Student: What is the target, and where does the binder sit on it?

Tutor: It is a Pseudomonas protein containing a tetracycline repressor TetR C-terminal domain. The site spans helices and a connecting loop, with hydrophobic side chains flanked by acidic ones.

Student: The target sequence is: MMSEDGAAFGLTVAYLRCALDVGVIDVAAVIQWADATLATLQHPPYALIELALMSRSSREEVMWQLLQVATPAMVEDEMLPYVLSVAHSRLLGDPTFGRRLAEGIYRLWARSGYDLPGTLQACGYFDDAYSLADSGVHGHAEVIDRELFEFTQHFAGLDWQTLKAP

The starting minibinder, 75 residues long, is: NSSIPGETAPEFRKRVLLAAYQRIMQWAKDNGIKLTAEDIKSGLRIMLKASQEGLTFDEAFARFKAWYAAADAAR

Folding the sequences together gives this model.
């Protein structure tokens, strides 16, 4: 414990955990961060060494291990806008990402107790909307694509790395 | 890498991996070697496995160095 500095990683762990949960990054991206970070440390915390070795672990196992590396510096609903900014960039480059994003933000909304502040409450809408459209019951996928794009565009330009102290 | 009385498997893993990391990084520094992240992780796995088989820490480290020489030559 004395050689570990959880405060140094608290913001990054908050981002990586939320981004992985939502699905804007995968386990490989978290492992890449762990690898790069180890290269900069003379005395890495054990939890970080273990994280770097988890290339074949599940998303849930990696999310748990991130909590061993550091206490998140922000709660998920505070980090979510920054993750949605990254999601918006993903939507620009990958037309198939919207359904995966909808699943991820629904999952986070459900874990929040179905209650997120302000416009973030819309995170509970898209997965259900796609399901109804894809099954032919109600709505159109093309309209939902546009709605999701516009929703995430609200957060465009946010960069979680600007939250790091100078 | 001798057994410590009462040491659990997770405690053994932690002790060996921390020691292995420091030894590998010191060796690389002393010899002017730039290790990739994959080299380091392979070394950690090799040294942990060797220690689990009952090899001493020095013997485990010798296995890593032999592996590295072969891996480096193959690049």
């Amino acid at each position: 414990m004395m050689s570990e500095d959880g405060a140094a990683f608290g913001l990054t762990v908050a981002y990586l955990r939320c981004a992985l949960d939502v699905g804007v990054i995968d386990v490989a991206a978290v492992i890449q961060w762990a690898d790069a970070t180890l290269a900069t440390l003379q005395h890495p915390p054990y939890a970080l060494i273990e994280l770097a070795l988890m290339s074949r672990s599940s998303r849930e196992e990696v999310m748990w291990q991130l909590l061993q590396v550091a206490t998140p510096a922000m709660v998920e609903d505070e980090m979510l806008p920054y993750v949605l900014s990254v999601a918006h960039s993903r939507l620009l480059g990958d037309p198939t990402f919207g359904r995966r994003l909808a699943e991820g933000i629904y999952r986070l909304w459900a874990r929040s107790g179905y209650d997120l502040p302000g416009t973030l409450q819309a995170c509970g809408y898209f997965d259900d909307a796609y399901s109804l459209a894809d099954s032919g019951v109600h709505g159109h996928a093309e309209v939902i694509d546009r709605e999701l794009f516009e929703f995430t565009q609200h957060f465009a330009g946010l960069d979680w790395q600007t939250l790091k102290a100078p | 890498n001798s057994s410590i009385p009462g040491e659990t498997a997770p405690e053994f893993r932690k002790r060996v991996l921390l020691a292995a990391y420091q030894r590998i990084m010191q060796w690389a520094k002393d010899n002017g070697i730039k290790l990739t992240a994959e080299d380091i992780k392979s070394g950690l796995r090799i040294m942990l496995k060797a220690s689990q088989e009952g090899l001493t820490f020095d013997e485990a480290f010798a296995r890593f160095k032999a592996w590295y020489a072969a891996a480096d030559a193959a690049r």

Tutor: All structures and outcomes here are predictions from modelled interfaces, not measurements. Each round makes substitutions in the template, the best design so far.

Student: Round 1 makes Arg13His and Lys41Met. Binder Arg13 forms a salt bridge with target Glu50. Binder Lys41 forms one with target Asp35, hydrogen-bonds to the Ala52 backbone and rests against Ala52 and Leu53. What happens?

Tutor: The modelled interface deteriorates sharply, and the binder cannot be placed reliably. Losing both charge pairs is a likely cause.

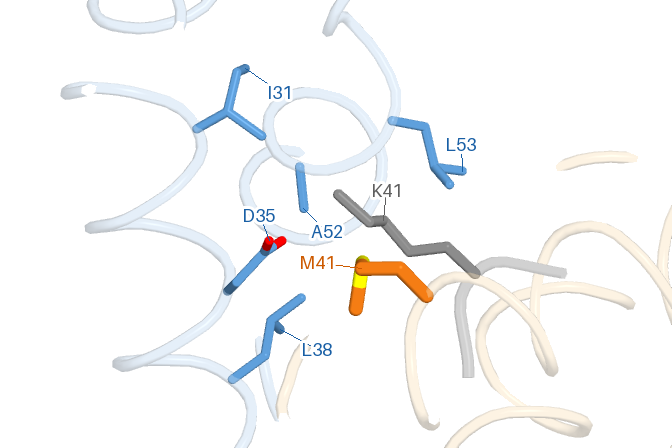
Lys41Met is shown with the old side chain gray, the new one orange, and target residues including Asp35 and Ala52 blue. Dashes in these pictures mark polar contacts in a single prediction; a bond that most other predictions lack is treated as absent in the text.

Student: Round 2 combines Lys14Arg, Leu17Ile, Lys41Met and Leu44Ala. Binder Lys14 and Leu17 lie against target Tyr46, Leu17 also meets target Leu53, and Leu44 grazes target Ile49 and Leu53.

Tutor: Again the modelled interface deteriorates greatly, leaving no dependable pose. Methionine cannot pair with target Asp35, though the other substitutions may contribute.

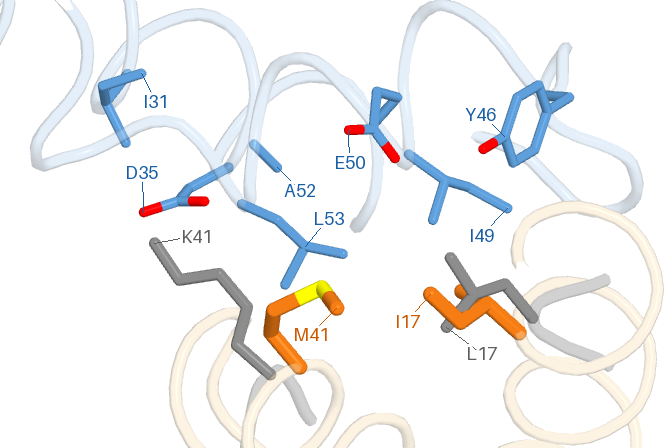
Lys41Met and Leu17Ile are overlaid on the template's pose near target Asp35, Tyr46 and Leu53.

Student: Round 3 tries Arg13Lys, Leu17Ile, Ala37His and Lys41Ser. Binder Ala37 sits against target Asp35.

Tutor: The modelled interface deteriorates severely, and placement is uncertain. Serine lacks lysine's reach and charge, and histidine may crowd the aspartate.

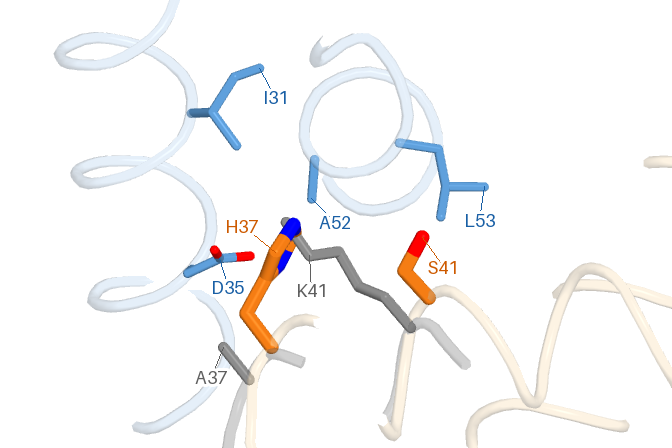
Lys41Ser and Ala37His appear beside target Ile31, Asp35 and Ala52.

Student: Round 4 brings Leu18Trp, Tyr21Ile, Gln22Asn and Arg45Met. Binder Tyr21 hydrogen-bonds to the backbone of target Leu38 and covers Pro44 and Ile49. Leu18 contacts target Tyr46, Gln22 brushes target His43, and Arg45 leans on target Leu53.

Tutor: This set makes the modelled interface deteriorate heavily, with no trustworthy pose. Isoleucine may fall short of the patch that tyrosine covers, but its effect is not isolated.

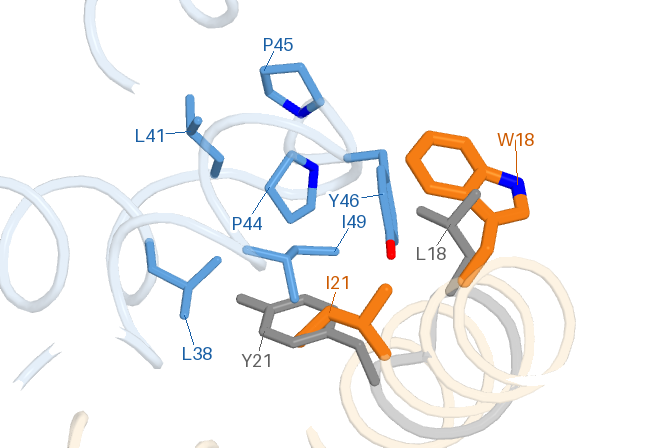
Tyr21Ile and Leu18Trp are drawn with target Leu38, Pro44, Tyr46 and Ile49.

Student: What about round 5, where Leu18Phe and Lys41Tyr put rings at positions facing target Tyr46 and Asp35?

Tutor: The modelled interface deteriorates drastically, and no clear arrangement emerges. A neutral, bulky tyrosine probably cannot replace lysine beside the acid.

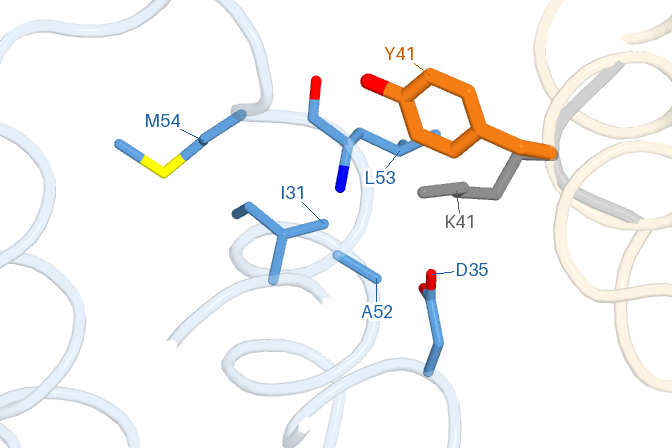
Lys41Tyr is superimposed on the template's pose near target Asp35, Ala52 and Leu53.

Student: Round 6 makes Arg13Lys and Lys41Arg, at the salt bridges to target Glu50 and Asp35.

Tutor: Although both charges remain, the modelled interface deteriorates sharply and lacks a reliable pose. Side-chain length and hydrogen-bond geometry seem to matter for at least one of the two.

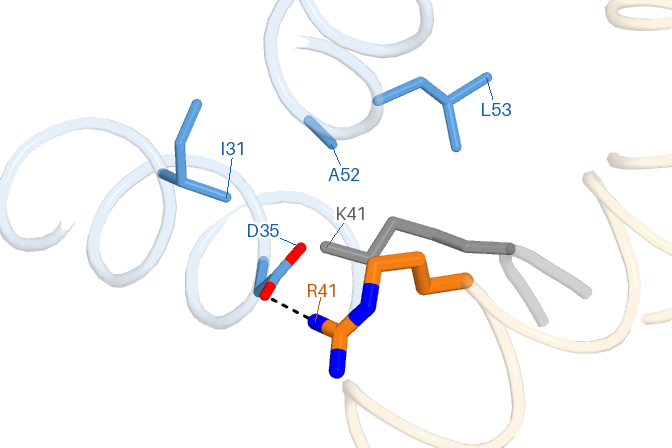
Lys41Arg is shown with target Asp35, Ala52 and Leu53.

Student: Round 7 has Leu18Phe, Lys41Leu, Leu44Glu and Arg45His. The first position touches target Tyr46, and the others lie around target Leu53.

Tutor: The modelled interface deteriorates greatly, with the binder's position unresolved. The Asp35 salt bridge is no longer possible, and glutamate may suit its hydrophobic neighbours poorly.

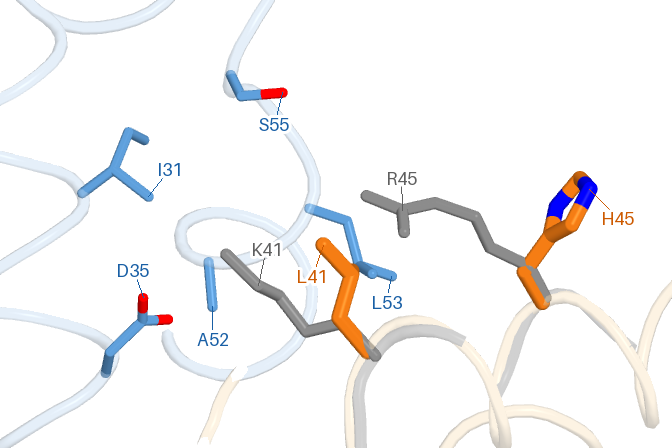
Lys41Leu and Arg45His are laid over the template's pose beside target Asp35, Leu53 and Ser55.

Student: Round 8 pairs Tyr21Trp, at the hydrogen bond to target Leu38, with Ala37Gly, against target Asp35.

Tutor: The modelled interface deteriorates, though less drastically. Tryptophan contacts target Leu38, Pro44 and Ile49 without the hydrogen bond, while glycine loses the Asp35 contact and may loosen its helix. Either could be responsible.

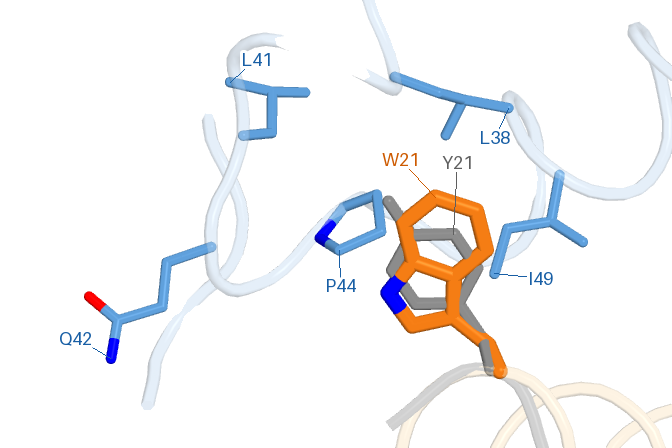
Tyr21Trp appears among target Leu38, Pro44 and Ile49.

Student: Round 9 makes Tyr21Phe and Gln22Pro, changing that same tyrosine and the glutamine that brushes target His43.

Tutor: Here the modelled interface improves, and both substitutions enter the template. Phe21 nestles against target Leu38, Pro44 and Ile49, and Pro22 skims target Gln42. The hydroxyl appears dispensable, and a plain ring plausibly suits this nonpolar patch. Proline often strains helices, but its share here cannot be separated.

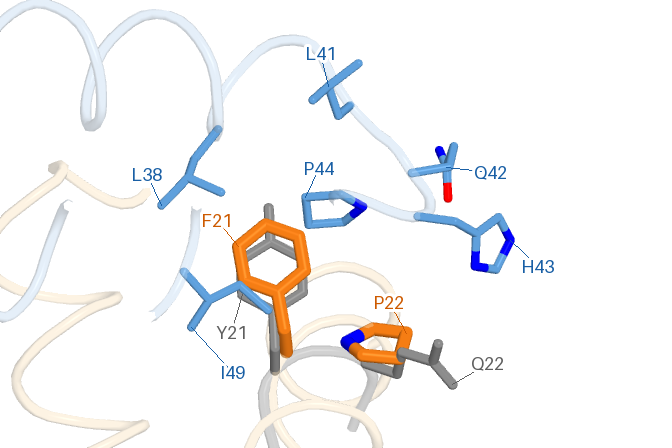
Tyr21Phe and Gln22Pro are drawn with target Leu38, Gln42, Pro44 and Ile49.

Student: Round 10 tries Ser2Asp and Lys14Glu. Binder Ser2 lies in a loop with no lasting target contact, while Lys14 rests on target Tyr46.

Tutor: The modelled interface is essentially unchanged, so the template stays. Asp2 finds no steady partner, and Glu14 still rests on the tyrosine, suggesting that this contact relies on the side chain's carbons more than its charge.

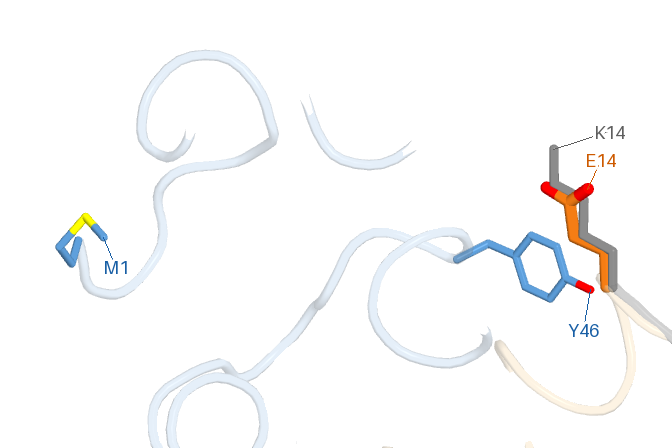
Lys14Glu is shown with target Met1 and Tyr46.

Student: How does round 11 fare, with Arg13Asp at the bridge to target Glu50 and Lys14Phe over target Tyr46?

Tutor: The modelled interface deteriorates severely, and the pose becomes uncertain. Aspartate would face another acid, so repulsion is a reasonable explanation, though the added ring may also interfere.

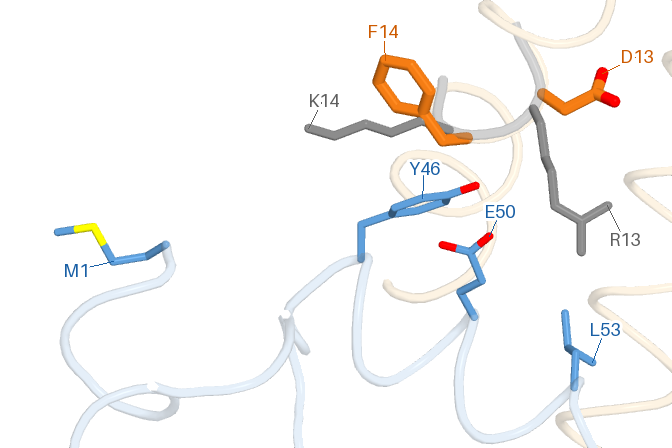
Lys14Phe and Arg13Asp appear near target Tyr46, Glu50 and Leu53.

Student: Round 12 combines Arg13Lys, Phe21Gln, Glu38Lys and Lys41Glu. That covers both salt bridges, the ring on the nonpolar patch, and binder Glu38, which sits near the similarly charged target Asp35.

Tutor: The modelled interface deteriorates greatly. Lys13 still pairs with target Glu50. Gln21 hydrogen-bonds to the backbones of target Leu38 and Leu41 but keeps only Pro44 of its packing partners. Binder Leu17 gains contact with target Ile49, and Pro22 with target Gln42 and His43. However, Lys38 hardly reaches target Asp35, while Glu41 presses a negative charge against it, probably a major cost.

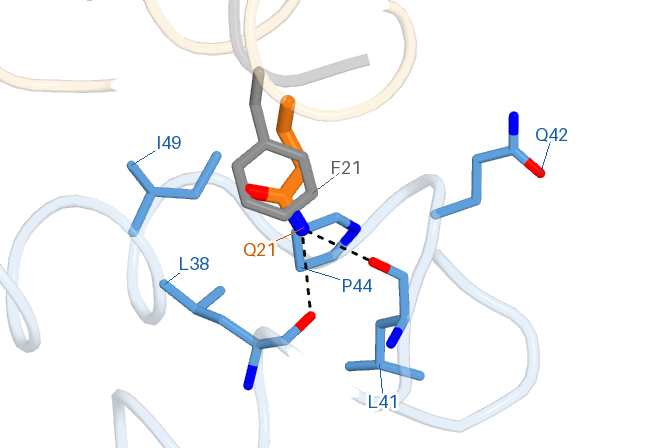
Phe21Gln is drawn among target Leu38, Leu41, Pro44 and Ile49.

Student: Round 13 makes Ser2Asp, Lys14Glu, Leu18Thr and Ala70Glu. Binder Lys14 and Leu18 contact target Tyr46, while Ser2 and Ala70, the latter in the third helix, have no steady target partner.

Tutor: With these four, the modelled interface improves, and all are carried forward. Glu14 stays on target Tyr46, Thr18 only grazes it and Ile49, and Asp2 and Glu70 make no lasting contact. The first two substitutions are neutral in round 10, which points to Leu18Thr, Ala70Glu or the combination. The contacts do not explain the gain.

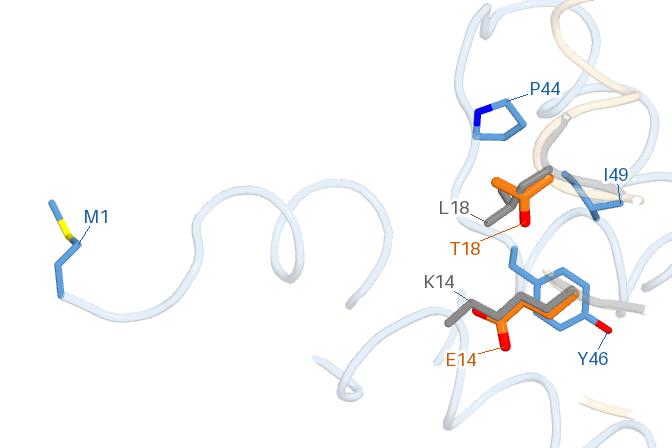
Leu18Thr and Lys14Glu are shown beside target Pro44, Tyr46 and Ile49.

Student: Round 14 tries Phe21Arg and Pro22Asp. The ring covers target Leu38, Pro44 and Ile49, and the proline skims target Gln42.

Tutor: The modelled interface holds about level, and the template is kept. Arg21 lies along target Pro44 and Ile49 and hydrogen-bonds to the backbones of Leu38, Leu41 and Gln42. Asp22 lightly touches target Gln42 and His43, and binder Leu17 and Leu44 gain contact with target Leu53. The new bonds may compensate for the missing ring.

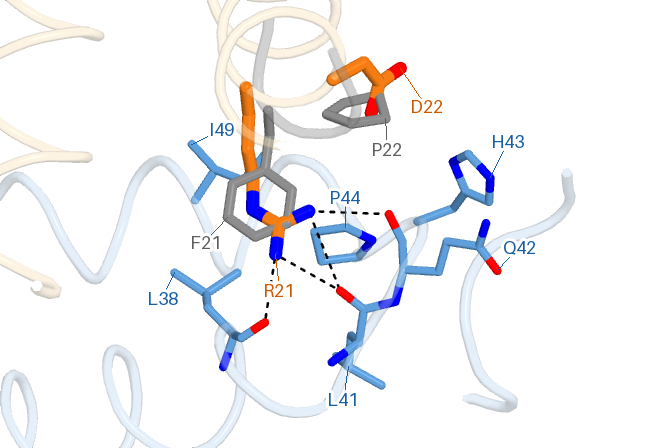
Phe21Arg and Pro22Asp appear with target Leu38, Leu41, Gln42 and His43.

Student: Round 15 makes Glu14Gly and Leu17Tyr. In this template, both old residues rest on target Tyr46.

Tutor: The modelled interface deteriorates sharply. Gly14 scarcely meets that tyrosine, and Tyr17 lies against target Ile49 and Leu53 instead. Uncovering Tyr46 is a likely cause, perhaps alongside glycine weakening the helix.

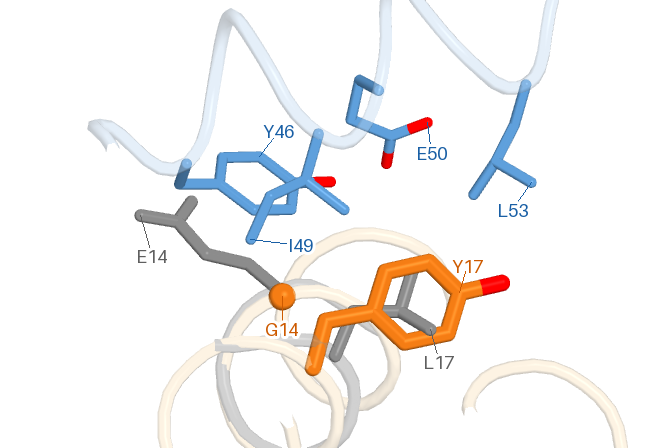
Leu17Tyr and Glu14Gly are drawn near target Tyr46, Ile49 and Leu53.

Student: Which design is best overall?

Tutor: The one from round 13, whose modelled interface improves greatly on the start. It carries Ser2Asp, Lys14Glu, Leu18Thr, Tyr21Phe, Gln22Pro and Ala70Glu.

Its sequence is: NDSIPGETAPEFRERVLTAAFPRIMQWAKDNGIKLTAEDIKSGLRIMLKASQEGLTFDEAFARFKAWYAEADAAR

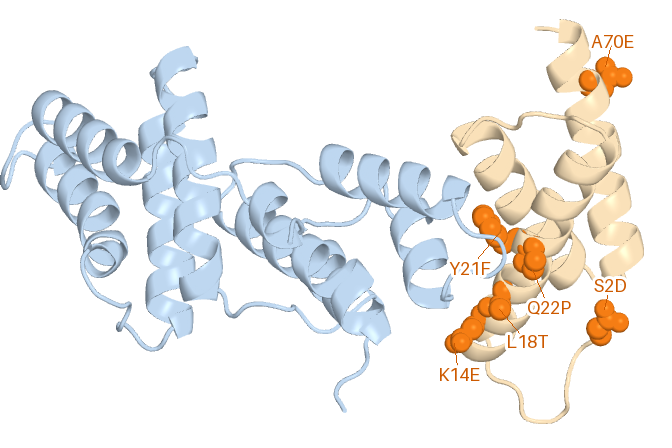
The final complex has the target pale blue and the binder pale orange, with side chains that differ from the start as orange spheres.

Student: So what does this target want from a binder?

Tutor: The predictions favor positive partners for its two acids: binder Arg13 for target Glu50, and binder Lys41 for target Asp35 and the Ala52 backbone, with a small Ala37 alongside. Every variant replacing Arg13 or Lys41 fares far worse, although neither is ever changed alone.

They also favor covering target Tyr46 with binder Leu17 and a long side chain at position 14, where either charge is tolerated. At binder position 21, they favor a side chain that reaches both target Pro44 and Ile49: phenylalanine, or arginine with its backbone hydrogen bonds. Reach is no guarantee, since the tryptophan variant has it and falls behind. Position 18 needs no large hydrophobic residue.

With the caution that substitutions always come in groups here, the predictions argue against acids at binder positions 13 and 41, neutral replacements for Lys41, a bulky ring at 17, and glycine where the binder's helices meet the target.